# A minibinder against the strand face of a YceI-like protein

The target is a lipid/polyisoprenoid-binding YceI-like domain-containing protein from Flavobacteriaceae. The site lies mostly on its β-strands, with some adjoining loops, and mixes hydrophobic, polar and charged side chains.

Target sequence: MGKGQLTIFFLMLAPILHTQTIYSTREGHILIKANIDGNAFKAESHQLSMFFDYTSKEITGSIDLRTIDTNNPQLATYLKSTQAPIWIRFSGKVPVEDFLLRPHEPIDFNWLVTIRLPNKEVQNYFKATLTHIPQGPTFSCLLSAGGFIEKTISPSLNQVVPGLEGSIEIKFAQLILKKE

Starting binder, 94 residues: SVELERDDDGRWRLTINGRVFKEIGEDDDDFESNNLNIPGWDPADLSPEAQLIAAEIISSMVVLAFPPDESPDSPVVKRSAAKIRELAEQLAAQ

Folding the sequences together gives this model.
Amino acid sequence: MGKGQLTIFFLMLAPILHTQTIYSTREGHILIKANIDGNAFKAESHQLSMFFDYTSKEITGSIDLRTIDTNNPQLATYLKSTQAPIWIRFSGKVPVEDFLLRPHEPIDFNWLVTIRLPNKEVQNYFKATLTHIPQGPTFSCLLSAGGFIEKTISPSLNQVVPGLEGSIEIKFAQLILKKE
Amino acid sequence: SVELERDDDGRWRLTINGRVFKEIGEDDDDFESNNLNIPGWDPADLSPEAQLIAAEIISSMVVLAFPPDESPDSPVVKRSAAKIRELAEQLAAQ
Repeated sequence: MGKGQLTIFFLMLAPILHTQTIYSTREGHILIKANIDGNAFKAESHQLSMFFDYTSKEITGSIDLRTIDTNNPQLATYLKSTQAPIWIRFSGKVPVEDFLLRPHEPIDFNWLVTIRLPNKEVQNYFKATLTHIPQGPTFSCLLSAGGFIEKTISPSLNQVVPGLEGSIEIKFAQLILKKE
Repeated sequence: SVELERDDDGRWRLTINGRVFKEIGEDDDDFESNNLNIPGWDPADLSPEAQLIAAEIISSMVVLAFPPDESPDSPVVKRSAAKIRELAEQLAAQ
């Protein structure tokens, strides 16, 4: 076995390392709108964490509720007084193929998301758009999404959000994910 | 020059060097609100760096159009408007 054969074998392994691609942000914007006990509820955070693993096609994300700005002063006071993070986590697969490592036109899809609330999980579809913008030898991943979590589809929401009237509107503003 | 204005209906308009870059209101569809397809602006005329700046502006304008506090004095509105103006000045300089 010569040195040339070992060198060729090592070079053949290099492409495998390039298939593990994760794009992420920790400064994403999320907006929430609802009606609770006859009053408009609105919330925003610019510290949404999202991780998009292009190998598994899985998006995972989380938000610490203490990062939320809201028009509900009792909730805002409670969250500011809390010493530990209060995590809401979510995940869902992107159903499109062949978007890895290529420029492409914007891709629209229905994104099924599992949202992990205290004591409950809720599944909901969001309309989403995925785009790549070239950035040197890689891309920046642009992701936007939005939708409504309907009370009639997810009756367990009454246990988590007492007094909710109608639906919860969620917008993931234009998210910019960078390769890690 | 950069102008960021809010009308009586709560819609925001960003103008960069005399050209409207983006208009957005709370009732706009997420698809139209989040897309880089900007009327009068050809994405092919923007460098990749400029496209990323444009994406950050659009993200922050969605926040302006959908604020938790509807007051123009709210911290969220002020923070987002300041970020938009800063980014728009970078885009205007190109």

The binder meets this surface with three helices and nearby loops, with helix 2 running from target Pro134 at one end to target His29 at the other. All structures here are computed, as is every verdict on whether a swap helps, hurts or preserves binding; nothing is measured.

## Helix 2 and its surroundings

The first design combines P39G, Q51M and I58Q, and predicted affinity rises over the start. Binder position 39, in a loop, makes no lasting contact as either residue. On helix 2, Met51 rests against target Ile133 as the glutamine did, while position 58 only grazes target Gln174 before and after. Methionine is plausibly the better partner for an isoleucine, but its contribution is not isolated. All three swaps enter the working design.

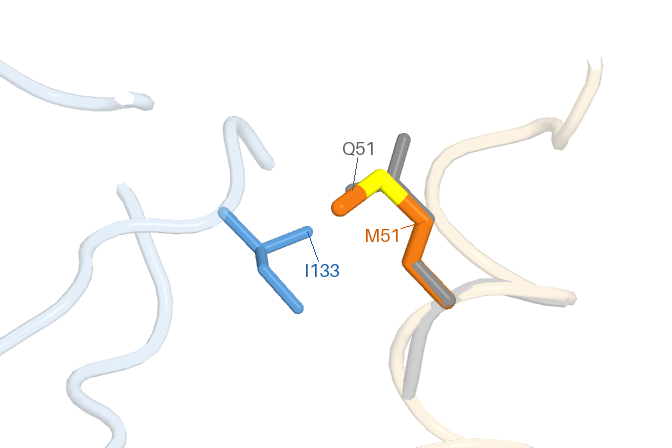
Q51M beside target Ile133, with the old side chain in gray, the new one in orange and the target residue in blue. The close-ups each come from a single predicted structure, whose polar contacts are dashed; the description keeps to bonds found in a majority of the models.

K83S, on helix 3, is computed to be favorable. The lysine only brushed target His29, and the serine has no regular partner. Elsewhere, binder Phe31 picks up packing against target Ala145. Removing a long, charged side chain from the rim may let the binder settle more comfortably, though the contacts do not establish this. Ser83 is carried forward.

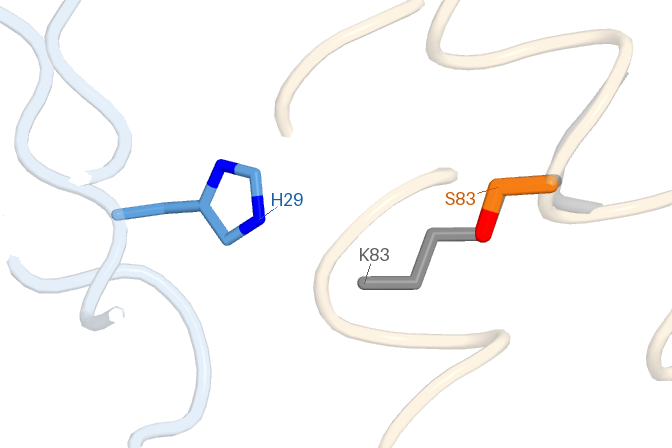
K83S shown with target His29.

## Around target Glu44 and Asp69

With P68S, in the loop after helix 2, predicted affinity falls sharply. The proline nestles among target Lys42, Ala43, Glu44, Asp69 and Thr70, whereas the serine design cannot be placed reliably on the target. Proline probably supplies both a compact nonpolar surface and a restrained backbone, and serine offers neither. Pro68 stays.

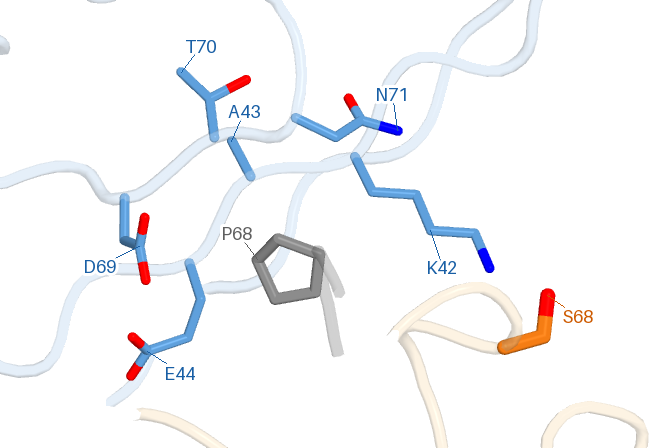
P68S laid onto the working design's pose, among target Lys42, Ala43, Glu44, Asp69, Thr70 and Asn71.

A design carrying E32W, M51L and V63Y is far inferior by the score and is set aside. In the working design, Glu32 on helix 1 forms a salt bridge with target Lys127, Met51 touches target Ile133, and Val63 on helix 2 fits against target His29, Leu31 and Glu44. No dependable complex emerges after the swaps. A lost charge pair or crowding by the tyrosine could be responsible, but their effects cannot be separated here.

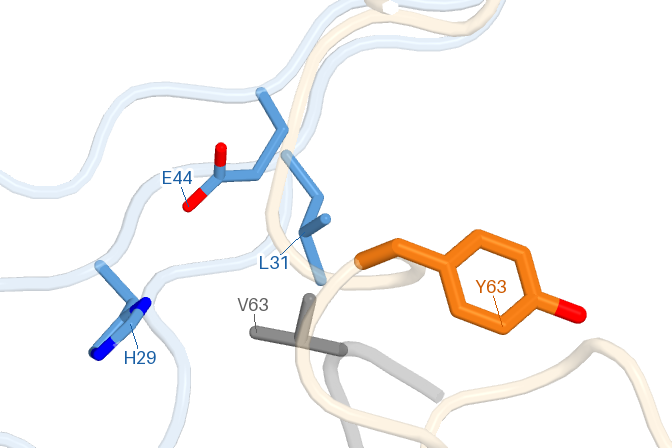
V63Y superposed on the working design's pose, with target His29, Leu31 and Glu44.

V76N, on helix 3, is expected to give a much weaker binder. The valine packs against target Asp69, and the asparagine hydrogen bonds to it instead. Meanwhile binder Val63 loses touch with target Glu44, and binder Arg79 loses both its salt bridge to that glutamate and its packing against target His46. The new hydrogen bond apparently does not repay the disturbance around it, and Val76 is retained.

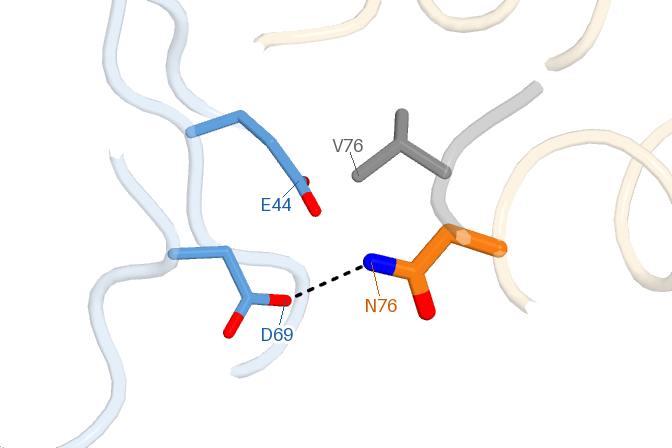
V76N with target Glu44 and Asp69.

## Helix 1 and the target's lysines

Together, F31Y, S33D and A55Y are computed to be strongly unfavorable. On helix 1, position 31 moves from target Ser144 and Ala145 to Lys171, and the previously unengaged position 33 makes a backbone hydrogen bond to target Gln174. On helix 2, Tyr55 keeps the alanine's contact with target Leu142 but trades Gln174 and Ile176 for Ile133.

The changes spread further. Binder Glu32 pairs with target Lys171, and binder Asn34 hydrogen bonds to target Thr131 and the Leu142 backbone. However, binder Glu26, Met51 and Ser59 lose their respective salt bridge or packing with target Lys33, Ile133 and Gln174. This looks like a shifted binder, perhaps displaced by the bulk at position 55. None of the swaps is kept.

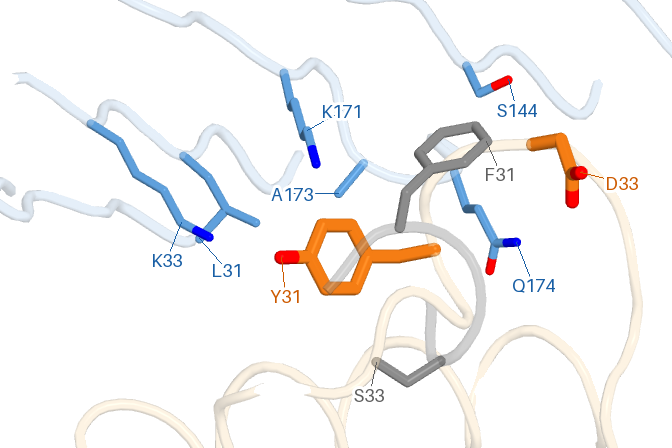
F31Y and S33D, with the old binder laid onto the new pose, near target residues including Ser144, Lys171 and Gln174.

When E32W is made alone, predicted affinity falls steeply. The tryptophan lies against target Lys171, but the glutamate's salt bridge to target Lys127 is gone, and binder Phe31 lets go of target Ala145. A large aromatic seems a poor substitute for an acid near these lysines. This swap may therefore explain some of the loss seen when it accompanied M51L and V63Y. Glu32 remains.

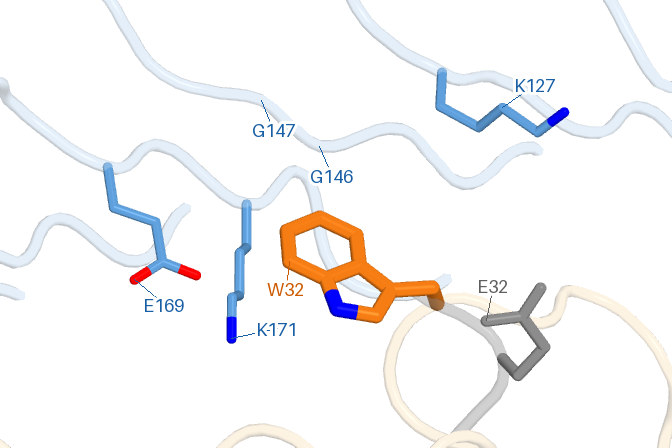
E32W among target Lys127, Gly146, Gly147, Glu169 and Lys171.

## The strand face and the binder's loops

The combination of L52R, F66Q and R79M is expected to bind much more weakly and is dropped. Before the swaps, Leu52 on helix 2 covers target Ile133, Gln135 and Ser140, and the binder's loop residue Phe66 lies on target Leu31 and Lys33. Arg79 on helix 3 engages target Glu44 and His46. Afterward, the binder's placement is uncertain. Making hydrophobic contact residues polar while removing a salt bridge offers several possible causes.

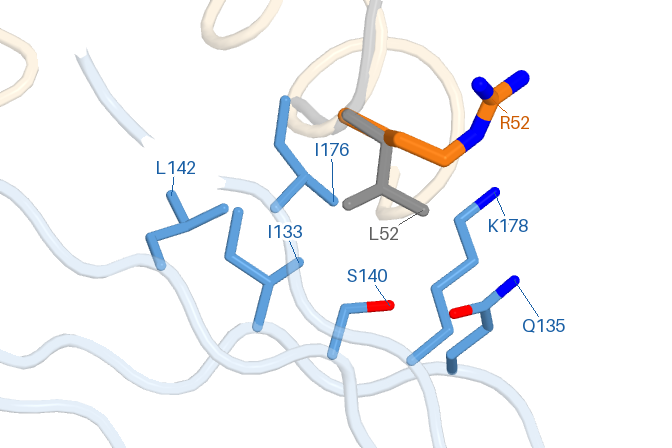
L52R laid onto the working design's pose, with target residues including Ile133, Gln135 and Ser140.

N35D, in the loop following helix 1, is markedly inferior by the score. The asparagine hydrogen bonds to target Ser144, while the aspartate holds no steady contact. The two are nearly the same shape, so the likely cost is the loss of the amide donor or the arrival of a negative charge. The working design keeps Asn35.

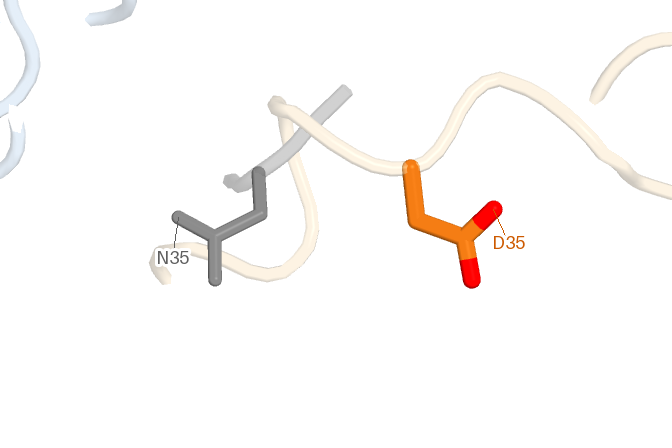
N35D, with the old binder laid onto the new pose and no target residue close enough to draw.

Predicted affinity falls a long way with the loop swap E26D. Binder Glu26 forms salt bridges with target Lys33 and Lys42, and the aspartate maintains neither. The charge is unchanged but the side chain is a methylene shorter, which suggests that reach matters here. The glutamate stays.

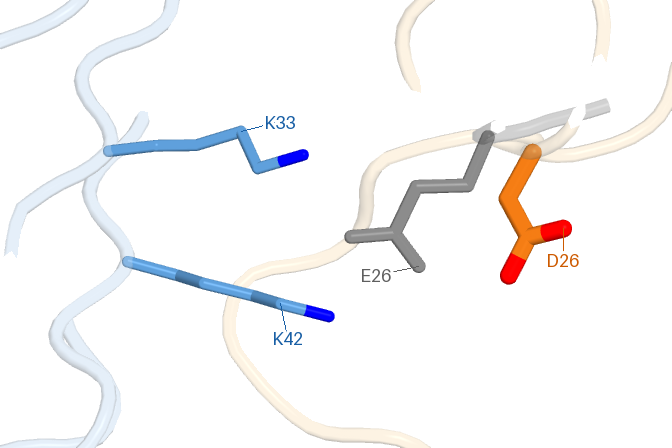
E26D with target Lys33 and Lys42.

E32H, E56Y and V63N are computed to be highly unfavorable as a set, and none is adopted. They replace the binder's acid facing target Lys127, the helix 2 glutamate lying against target Ile176, and the valine beside target His29, Leu31 and Glu44. The resulting complex is too uncertain to read new contacts from, so no single swap can be blamed.

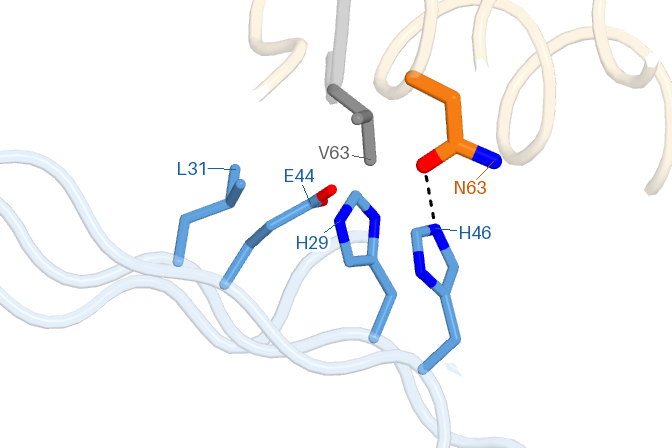
V63N with target His29, Leu31, Glu44 and His46.

The design with P68S, E70D and V76A is expected to be a weaker binder. Binder Ser68 only skims target Lys42 where the proline packed broadly. In the same loop, Asp70 gives up the glutamate's salt bridge to that lysine and just reaches target Asn71. On helix 3, Ala76 grazes target Glu44 and Asp69, in place of the valine's firmer contact with the aspartate.

Elsewhere, binder Ser59 gains a hydrogen bond to target His29, and binder Phe66 gains packing against target Ile32. The penalty is smaller than for P68S alone, so the cost of losing the proline seems to depend on its neighbors. The working design is unchanged.

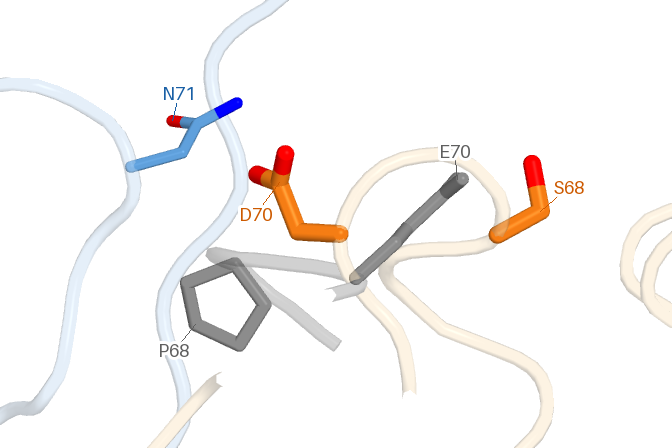
P68S and E70D near target Asn71, with the old binder laid onto the new pose.

## Along the binder's helices

L52T, on helix 2, is far inferior by the score. Leucine spans target Ile133, Gln135 and Ser140, while the threonine design finds no convincing bound arrangement. Threonine is shorter, more polar and less comfortable in a helix, and any of these could undermine the packing. Leu52 is kept.

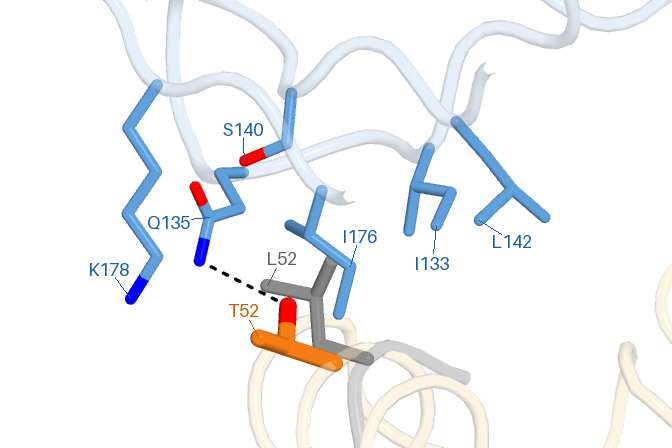
L52T with target residues including Ile133, Gln135, Ser140 and Leu142.

F31Y on its own leaves predicted affinity about the same. The phenylalanine on helix 1 touches target Ser144 and Ala145, whereas the tyrosine has no persistent contact, so that packing appears dispensable. The large loss with F31Y, S33D and A55Y thus more likely comes from the other swaps or from their combination. The working design retains Phe31.

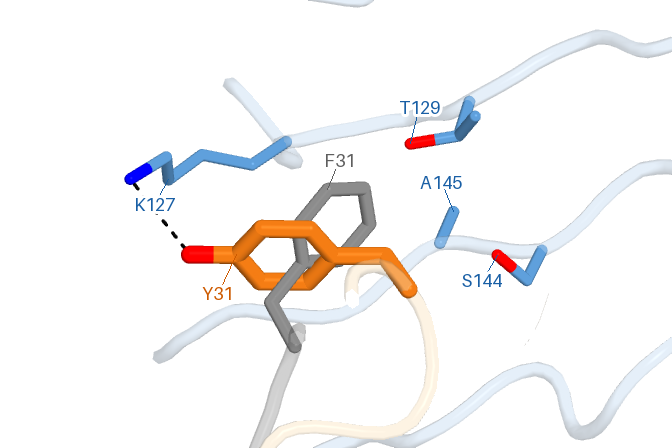
F31Y, with the old binder laid onto the new pose, near target Lys127, Thr129, Ser144 and Ala145.

Q58I, which returns this helix 2 position to its starting residue, is computed to be favorable. Isoleucine now packs against target Gln174, which the glutamine scarcely reached. Binder Asn34 also gains packing against target Ser144 and Ala173, while binder Phe31 loses target Ala145. A nonpolar side chain here may help seat both helices. The result also suggests that the first design owed its gain to P39G, Q51M or both, although K83S has since changed the background. Ile58 joins the working design.

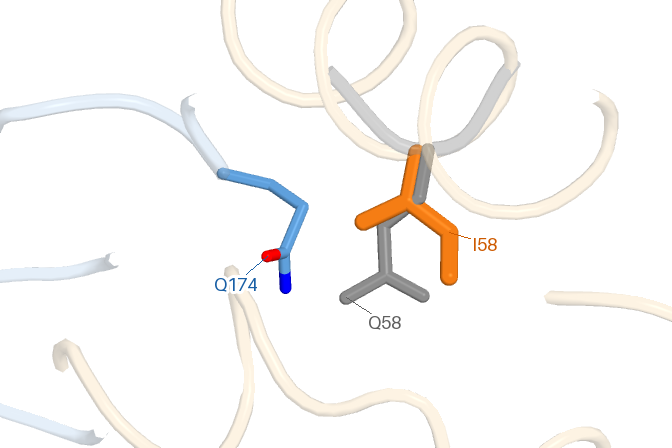
Q58I beside target Gln174.

With P48W, L52I and E56F, all on helix 2, predicted affinity falls heavily. In the working design, Pro48 meets target Pro134, Leu52 lies across target Ile133, Gln135 and Ser140, and Glu56 rests on target Ile176. The new design has no trustworthy docking position and is discarded. The aromatics may be too bulky, and isoleucine shares threonine's β-branching at position 52, but neither explanation is isolated.

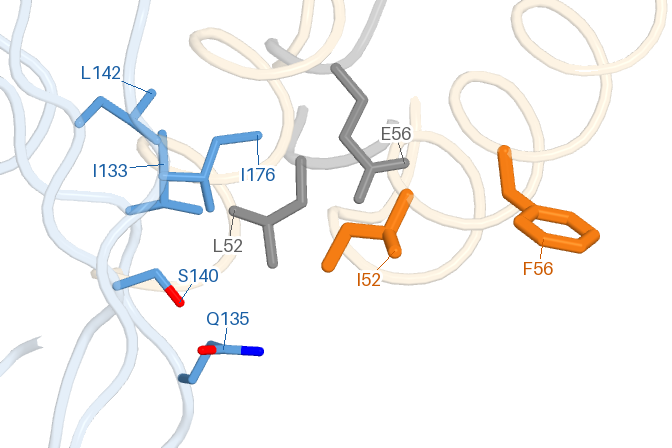
L52I and E56F laid onto the working design's pose, with target Ile133, Gln135, Ser140, Leu142 and Ile176.

S80D, on helix 3, is expected to make a far weaker binder. The serine has no sustained contact with the target, yet the aspartate design cannot be positioned with confidence, so direct contacts do not explain the result. The added acid might disturb the helix or be repelled by target Glu44 and Asp69, which this helix faces. Ser80 stays.

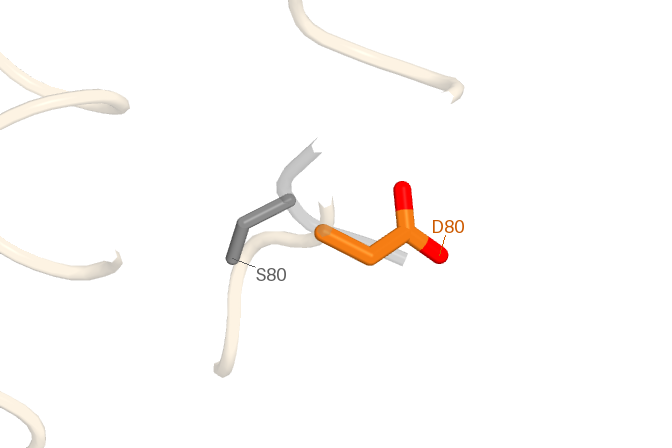
S80D laid onto the working design's pose, with no target residue near enough to draw.

## The whole interface

The best design overall is the one reached with Q58I, and it differs from the start by P39G, Q51M and K83S. It is far superior to the start by the score, and its interface is predicted with confidence.

Final binder: SVELERDDDGRWRLTINGRVFKEIGEDDDDFESNNLNIGGWDPADLSPEAMLIAAEIISSMVVLAFPPDESPDSPVVKRSAASIRELAEQLAAQ

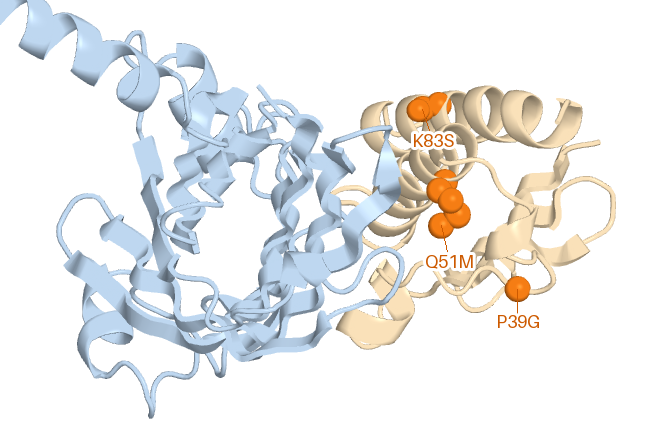
The final complex, with the target in pale blue, the binder in pale orange and the side chains that differ from the start as orange spheres.

The predictions favor a binder whose helix 2 lays small and medium, mostly nonpolar side chains across the target's strands. Single swaps support leucine at 52, against target Ile133, Gln135 and Ser140, and isoleucine at 58, against target Gln174. Binder Pro48, Met51, Ala55, Glu56, Val62 and Val63 extend this surface, though their individual importance is untested. Beyond the helix, binder Phe66 covers target Leu31 and Lys33, and the predictions prefer proline at 68 and valine at 76 beside target Asp69.

Around that packing, they favor polar groups of the proper length and charge: a glutamate at 26 to reach target Lys33 and Lys42, an acid over tryptophan at 32, and an amide over an acid at 35. The latter two preferences come from swaps, as neither residue has a steady contact in the final complex. In that complex, binder Asp30 pairs with target Lys171, and binder Asn34 and Ser59 hydrogen bond to the target backbone from Phe172 to Gln174. At the rim, position 83 does better as serine than as lysine, and position 31 tolerates tyrosine.

The predictions argue against shortening binder Glu26 or Leu52, putting polar residues at 68 or 76, and adding an acid at 35 or 80. Every design that puts a large aromatic in place of a nonaromatic interface residue also fares badly, though only E32W shows this in isolation.